Client: The site on my target, Mini-ribonuclease 3, poses a mixed chemical problem. Three arginines and a glutamate share a mostly helical surface with leucines, prolines and a glycine, so a binder meets both signs of charge alongside nonpolar groups. I start from a minibinder of 77 residues.

Target: MNNQDCSAAVYAYVGDAVLEVYIREKLASSGISDTGTLSAMAQKLVCAEAQSLRLENILPLLSDEETTVYRLGRNHKTKTTPKHSTPGQYHRATGFEAVFGWLHLSGKTERARELFSAAYSDI

Starting binder: SSLKRVRKMIRDYLNKVKKKGLLSRKEVRENFEKLMKKYERIAKESGEDEDALSKDDFDELDFDLSAIRDEAIIESQ

This is the structural model for those sequences.
């Protein structure tokens, strides 16, 4: 995996799933048992706008390596931007996801969960 | 107008950076001012108060503004 652009896209691809698991775990602990409600709550937290907001909480905490991965994901060239977010929100969300994907694929699960807890500390 | 929208977008992002209590305001302000001058020039070259900027121009501006904000946060440490 020597192409950094391809790697950033793959990291974000994996990171999307990693964040979904972490978010669903957090919501499962809330005491809510209706899965329709849980699914709706999760959707609000995984969207690009929400991820872009959560990124703000961890940017100052990123290591140099993590920051490099964030920039690669954020700056990854894309053909389209989703209707529900601004280009800045979409690209920041991609960088956010790439960090979590990279940490997961690198076996740094404890660090990934630490950053997740910090990113989502106010819920 | 295109220029009014550009100024609002830049002001909104600058206010977000100010709320974070970030860092060398001169460097951040200079980056925002460079973007303002760029888009003011485009608007003036296309004529007064017309649709001088396309959707793609506004999308690029939004991306550029968000990147300046990110780098200000990263460099604050």
């Amino acid at each position: 995996m020597n192409n950094q652009d391809c790697s950033a896209a793959v990291y974000a691809y994996v990171g999307d799933a990693v964040l979904e698991v972490y978010i669903r775990e957090k919501l499962a602990s809330s005491g809510i048992s209706d899965t329709g409600t849980l699914s709706a709550m999760a959707q609000k937290l995984v969207c690009a706008e929400a991820q872009s907001l959560r990124l703000e909480n961890i940017l100052p905490l990123l290591s140099d390596e993590e920051t490099t991965v964030y920039r690669l994901g954020r700056n990854h060239k894309t053909k389209t931007t989703p209707k529900h977010s601004t280009p800045g929100q979409y690209h920041r969300a991609t960088g956010f996801e790439a960090v979590f994907g990279w940490l997961h694929l690198s076996g740094k699960t404890e660090r990934a969960r630490e950053l997740f807890s910090a990113a989502y500390s106010d819920i | 107008s295109s220029l009014k929208r550009v100024r609002k977008m830049i002001r909104d992002y600058l206010n977000k950076v100010k709320k974070k209590g970030l860092l060398s305001r001169k460097e951040v302000r200079e980056n925002f001012e460079k973007l303002m001058k760029k888009y003011e020039r485009i608007a003036k070259e296309s004529g007064e108060d017309e649709d001088a900027l396309s959707k793609d121009d506004f999308d690029e501006l939004d991306f550029d503004l968000s990147a300046i904000r990110d780098e200000a946060i990263i460099e604050s440490q």

Consultant: All the structures and effects here come from computation, and none from experiment. The binder meets the target mainly through its third helix. Each mutant is built on, and compared with, the best design so far, which I call the template.

Client: Take E71K. The binder's Glu71, in helix 3, forms salt bridges with the target's Arg71 and Arg74. What does lysine do there?

Consultant: It is expected to reduce affinity greatly, and the mutant has no reliable bound pose. Reversing the charge probably exchanges two attractions for repulsion from both arginines. The starting design remains the template.

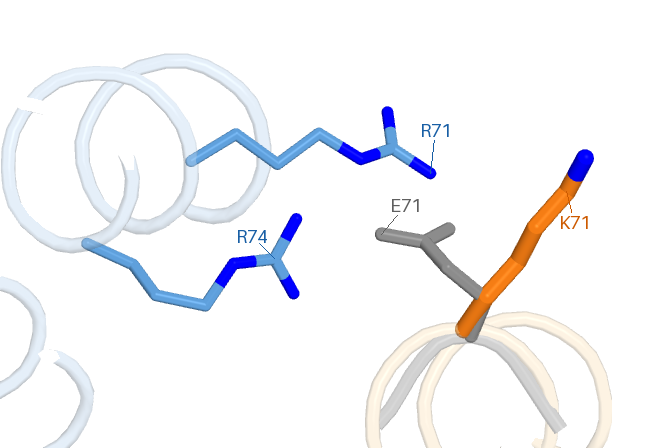
E71K overlaid on the template's pose, with the old side chain in gray, the new one in orange and the target's Arg71 and Arg74 in blue. Here and below, any dashes link polar atoms that lie close in one sampled model; the discussion ignores those that don't recur across predictions.

Client: What about D70A with Q77S? Binder Asp70, in helix 3, bridges to target Arg74 and Arg92, hydrogen-bonds to Tyr70 and lies against Leu59. Binder Gln77, in the terminal loop, touches target Pro60.

Consultant: The calculation strongly disfavors this pair, and no trustworthy complex emerges. Losing the carboxylate that links three polar partners is the likelier cause, though the two replacements are not separated.

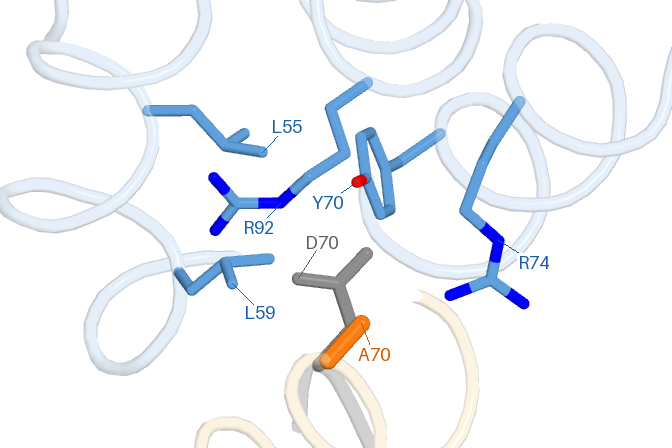
D70A overlaid on the template's pose, with target Leu59, Tyr70, Arg74 and Arg92.

Client: And D70F with I74M? Besides that same aspartate, this changes the binder's Ile74, which rests on target Leu59 and Thr67 one helical turn along.

Consultant: Binding is predicted to diminish sharply, leaving the binder's placement uncertain. Phenylalanine cannot form salt bridges and may crowd the space the aspartate fits. The methionine's share is unknown.

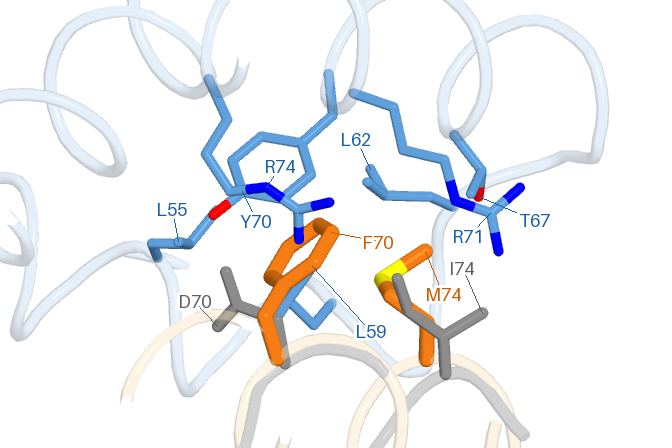
D70F and I74M overlaid on the template's pose, near target Leu59, Thr67, Tyr70 and Arg74.

Client: Binder Ser66, in the middle of helix 3, sits against target Gly88. How does S66A fare?

Consultant: Predicted affinity is about the same, so the template keeps its serine. Alanine touches Gly88 too, which suggests that a small side chain serves here with or without a hydroxyl.

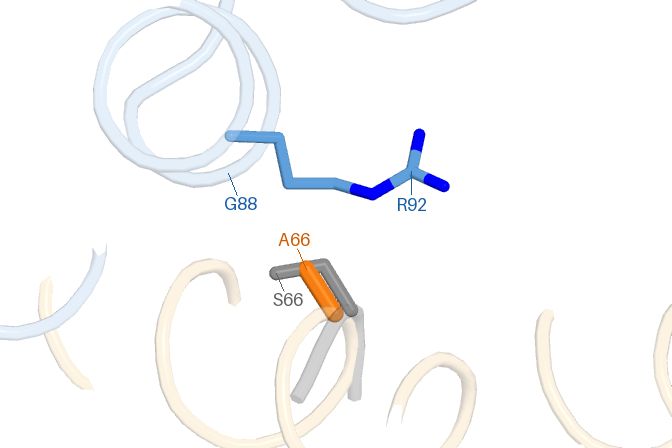
S66A beside the target's Gly88 and Arg92.

Client: Suppose E71R comes with I74K, changing the binder's glutamate at target Arg71 and Arg74 and its isoleucine at target Leu59 and Thr67.

Consultant: That is expected to hurt badly, and there is no dependable pose to inspect. Both replacements bring positive charge toward an arginine-rich surface, and the lysine also displaces a nonpolar contact. Either could be responsible.

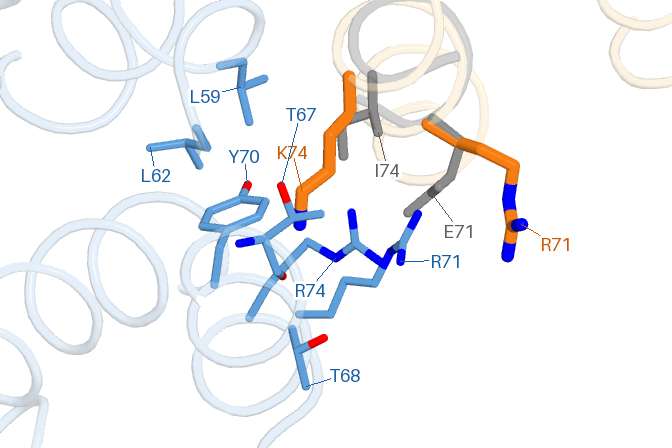
I74K and E71R overlaid on the template's pose, with target Leu59, Thr67, Arg71 and Arg74.

Client: In helix 3, binder Arg69 forms a salt bridge with target Glu56 and lies near target Arg92. What happens with R69L?

Consultant: This replacement is expected to enhance affinity, and the mutant becomes the template. Leu69 only grazes Glu56 and Arg92, so new packing explains little. More plausibly, relieving the repulsion from Arg92 is worth more than the lost salt bridge.

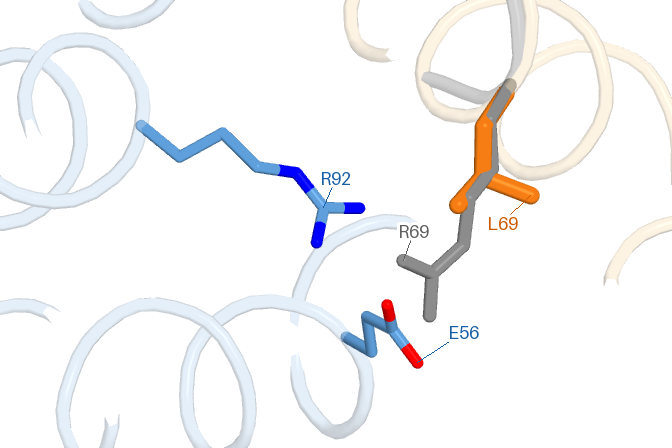
R69L with the target's Glu56 and Arg92.

Client: How about R29N with D57A? The binder's Arg29 is in helix 2 and its Asp57 in helix 3, and neither has a lasting contact with the target.

Consultant: The calculation is essentially indifferent, and neither is kept. The new residues also stay clear of the target. Elsewhere, binder Lys20 loses the salt bridge it has in the template with target Glu56, and binder Ile74 leaves target Thr67, at no evident cost.

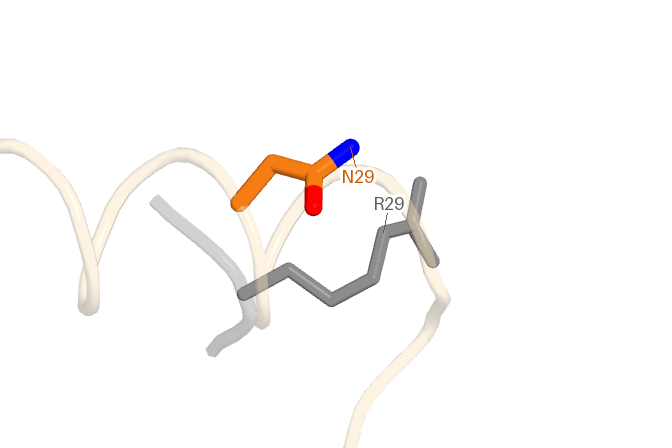
R29N, with no target residue near enough to draw.

Client: Consider D62Y with F63N, both in helix 3. Binder Asp62 hydrogen-bonds to target Thr86 and the backbone of Gly88, and touches Pro87. Binder Phe63 lies against target Arg74, Asn75 and His91.

Consultant: A large reduction in affinity is expected. Tyr62 retains only the Pro87 contact, while Asn63 trades the ring's packing for a hydrogen bond to Asn75. Neighbors shift too, with binder Ser66 leaving target Gly88. Lost hydrogen bonds and lost aromatic packing may both contribute.

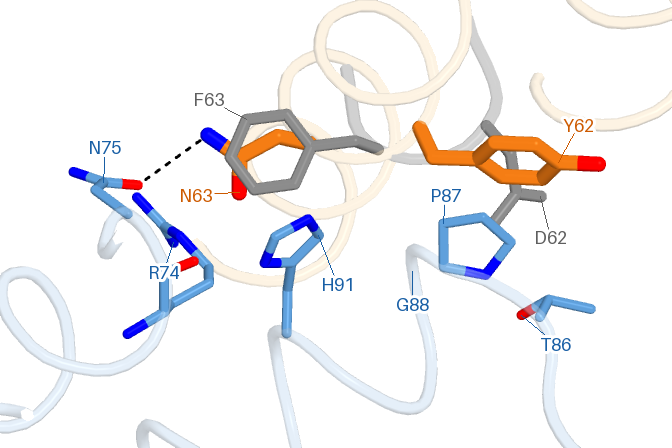
F63N and D62Y among target Arg74, Asn75, Thr86, Pro87, Gly88 and His91.

Client: What of K19A? The binder's Lys19, in helix 1, makes no consistent target contact.

Consultant: It is expected neither to help nor to hurt, and the template stands. Alanine does not engage the target either, so this side chain probably matters little to the interface.

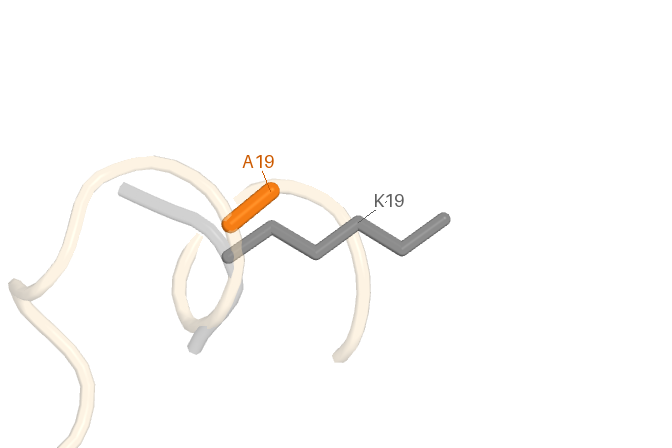
K19A, with no target residue within drawing range.

Client: And E71R alone, at the binder glutamate that pairs with target Arg71 and Arg74?

Consultant: It is heavily disfavored by the calculation, with no credible docked arrangement. The arginine is therefore damaging even without I74K. Since lysine behaves alike at binder position 71, charge reversal is the likely common cause.

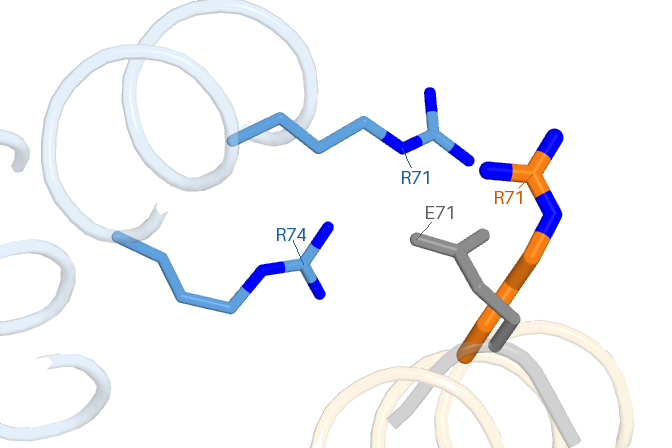
E71R overlaid on the template's pose, facing target Arg71 and Arg74.

Client: Now take Y13K with S66A. Binder Tyr13, in helix 1, has no stable target contact, and binder Ser66 touches target Gly88.

Consultant: Together they are predicted to boost binding, and both join R69L in the template. Ala66 touches target Arg92 as well as Gly88. Lys13 stays off the target, but nearby binder Lys16 gains a salt bridge with target Glu56, while also approaching the like-charged Arg92. S66A alone is neutral in the starting design, so the gain may come from an adjustment of helix 1, from alanine suiting the Leu69 background, or from both.

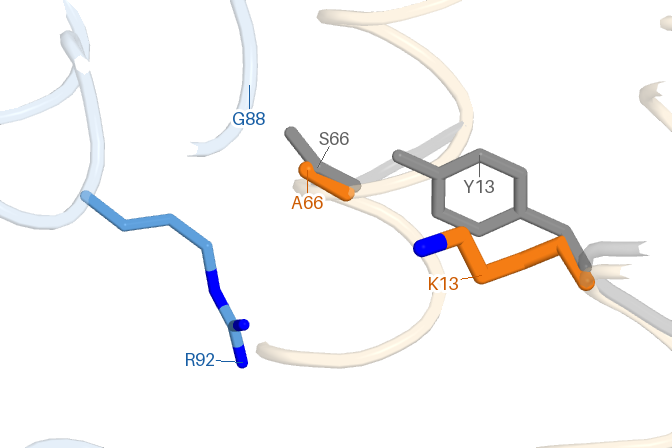
S66A and Y13K, with the target's Gly88 and Arg92.

Client: What follows from D62S with D70E? Binder Asp62 hydrogen-bonds to target Thr86 and Gly88, and binder Asp70 engages target Leu59, Tyr70, Arg74 and Arg92.

Consultant: This mutant is expected to reduce affinity severely, and its pose cannot be assigned with confidence. Glutamate keeps the charge but may be too long for the aspartate's network, while serine may miss the hydrogen bonds at position 62. The effects cannot be told apart.

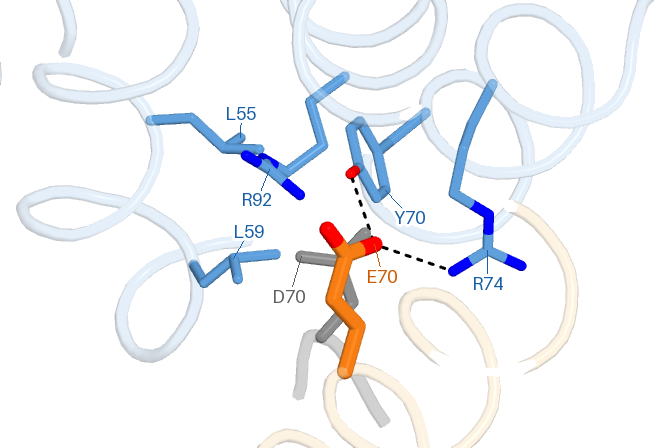
D70E with target Leu59, Tyr70, Arg74 and Arg92.

Client: Binder Ala66 now nestles against target Gly88 and Arg92. What does A66L give?

Consultant: Leucine is expected to hurt. It touches the same two residues, so the contacts alone do not explain the result. Perhaps its bulk keeps the helix from settling close to the glycine.

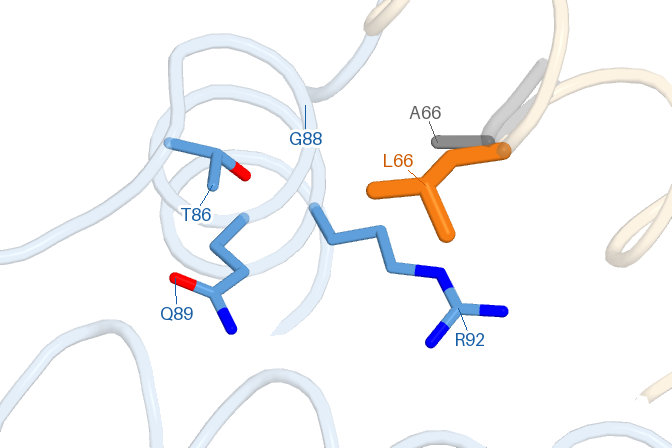
A66L near target Thr86, Gly88, Gln89 and Arg92.

Client: How does D62H fare with I74V? These alter the binder's aspartate at target Thr86, Pro87 and Gly88, and its isoleucine at target Leu59 and Thr67.

Consultant: The calculation disfavors the combination. His62 touches Pro87 without either hydrogen bond, and Val74 reaches only Leu59. Binder Lys16 also loses its bridge to target Glu56. Some packing appears elsewhere, such as binder Phe63 on target Lys77, but apparently too little to compensate.

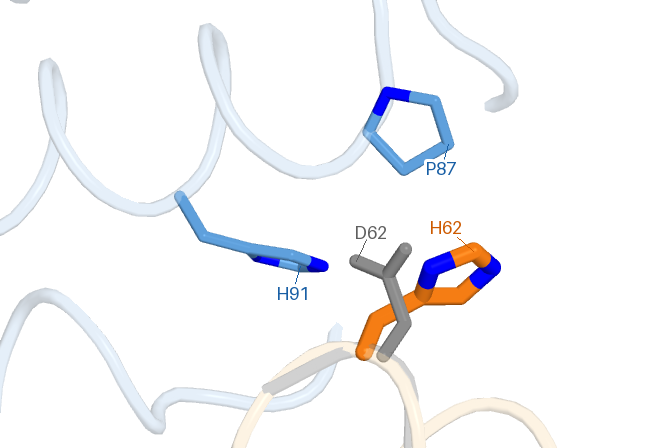
D62H with target Pro87 and His91, the template overlaid on the mutant's pose.

Client: And D62N with I74V, starting from those same contacts?

Consultant: Diminished binding is predicted here too. Asn62 preserves the aspartate's hydrogen bonds and packing, Val74 touches only target Thr67, and binder Lys16 and Lys20 both lose their bridges to target Glu56. The missing charge at position 62 could matter, as could the shorter valine common to both mutants.

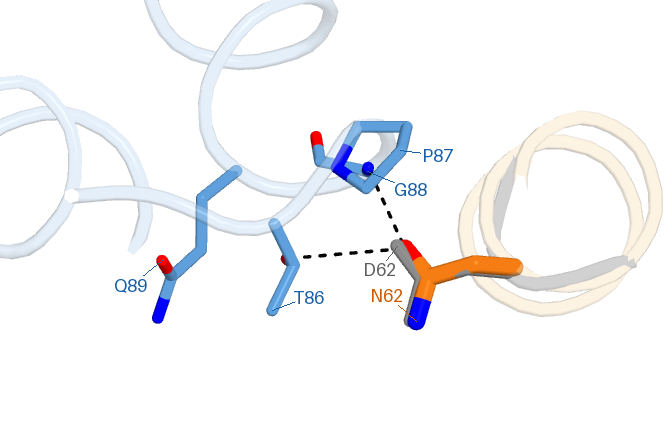
D62N beside target Thr86, Pro87, Gly88 and Gln89.

Client: What about L69K with E75N? Binder Leu69 just brushes target Glu56 and Arg92, and binder Glu75, also in helix 3, has no regular partner on the target.

Consultant: They are expected to hurt a great deal. Lys69 bridges to Glu56, but binder Lys16 and Lys20 no longer do. Positive charge at position 69 may be unwelcome, as the Arg69 comparison suggests, and removing Glu75 makes the helix still less negative opposite a basic surface.

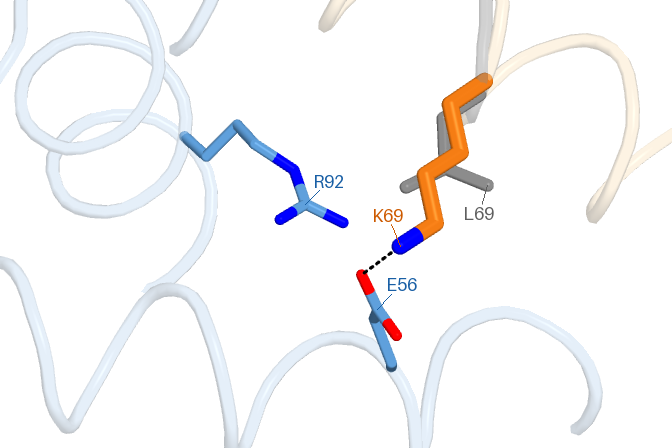
L69K with the target's Glu56 and Arg92.

Client: Take K16Q with D59S. Binder Lys16 pairs with target Glu56 near Arg92, and binder Asp59, early in helix 3, leans on target Pro87.

Consultant: Expected affinity hardly moves, so the template is unchanged. Gln16 lets go of the target, and Ser59 still meets Pro87. Losing the lysine's attraction and its repulsion together may roughly cancel out.

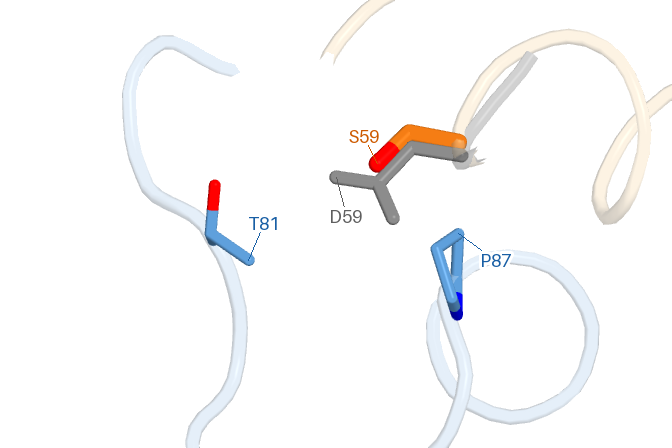
D59S near the target's Thr81 and Pro87.

Client: What comes of D62N with F63K? The binder's aspartate hydrogen-bonds to target Thr86 and Gly88, and its phenylalanine covers target Arg74, Asn75 and His91.

Consultant: This pair is predicted to diminish binding steeply. Asn62 now keeps only its contact with target Pro87. Lys63 touches Asn75 and His91 and hydrogen-bonds to the Asn75 backbone, but leaves Arg74. Because D62N does less harm when paired with I74V, I suspect the exchange of a ring for a positive charge near that arginine, though F63K is not isolated.

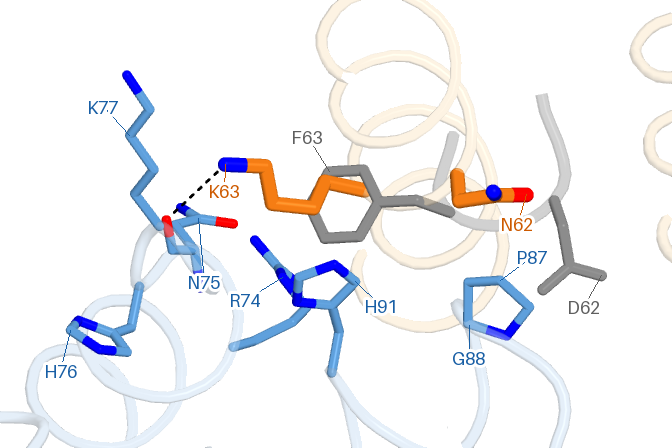
F63K and D62N among target Arg74, Asn75, Pro87, Gly88 and His91.

Client: And D59E with A66S? Binder Asp59 touches target Pro87, and binder Ala66 touches target Gly88 and Arg92.

Consultant: The mutant is disfavored by the calculation. Glu59 stays on Pro87, while Ser66 keeps Gly88 but loses Arg92. That fits a preference for alanine in this template, although the longer glutamate could also be at fault.

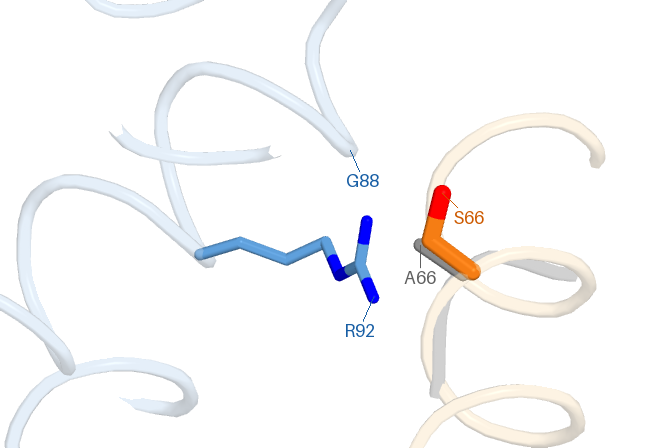
A66S beside the target's Gly88 and Arg92.

Client: Which design comes out best overall?

Consultant: The template carrying Y13K, S66A and R69L. The calculation favors it greatly over the start, and its interface is modelled with confidence.

Final binder: SSLKRVRKMIRDKLNKVKKKGLLSRKEVRENFEKLMKKYERIAKESGEDEDALSKDDFDELDFDLAAILDEAIIESQ

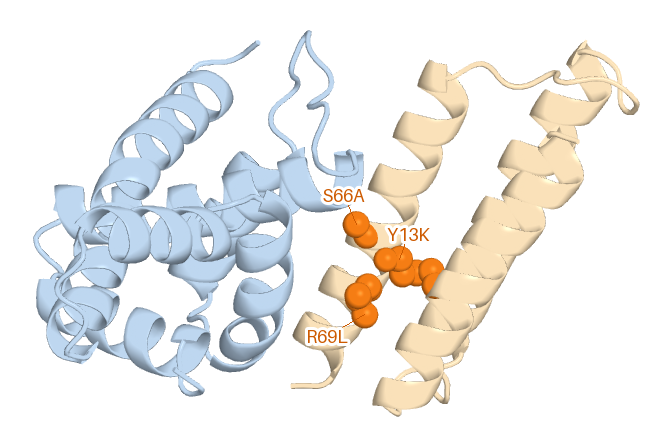
The whole final complex, with the target in pale blue, the binder in pale orange and the side chains that differ from the start as orange spheres.

Client: So what does this target want from a binder?

Consultant: The predictions favor a helix that presents acids to the target's arginines: binder Glu71 to Arg71 and Arg74, and binder Asp70 to Arg74 and Arg92, with a hydrogen bond to target Tyr70. They also favor keeping binder Asp62 at target Thr86 and Gly88, the ring of binder Phe63 at target His91, and binder Ile74 on target Leu59 and Thr67. Of these, only Glu71 is changed on its own, so the others are less certain. Binder Ile73 adds nonpolar packing on target Leu59 and Pro60 but is never varied.

Between these anchors, the predictions favor a small residue such as alanine at binder position 66 and uncharged leucine at 69. Binder positions 16, 19, 29, 57 and 59 look more tolerant. The things to avoid are bulk at 66, disturbing the aspartates at 62 and 70, and positive charge at 69 or 71, even where, as at 69, it offers a salt bridge.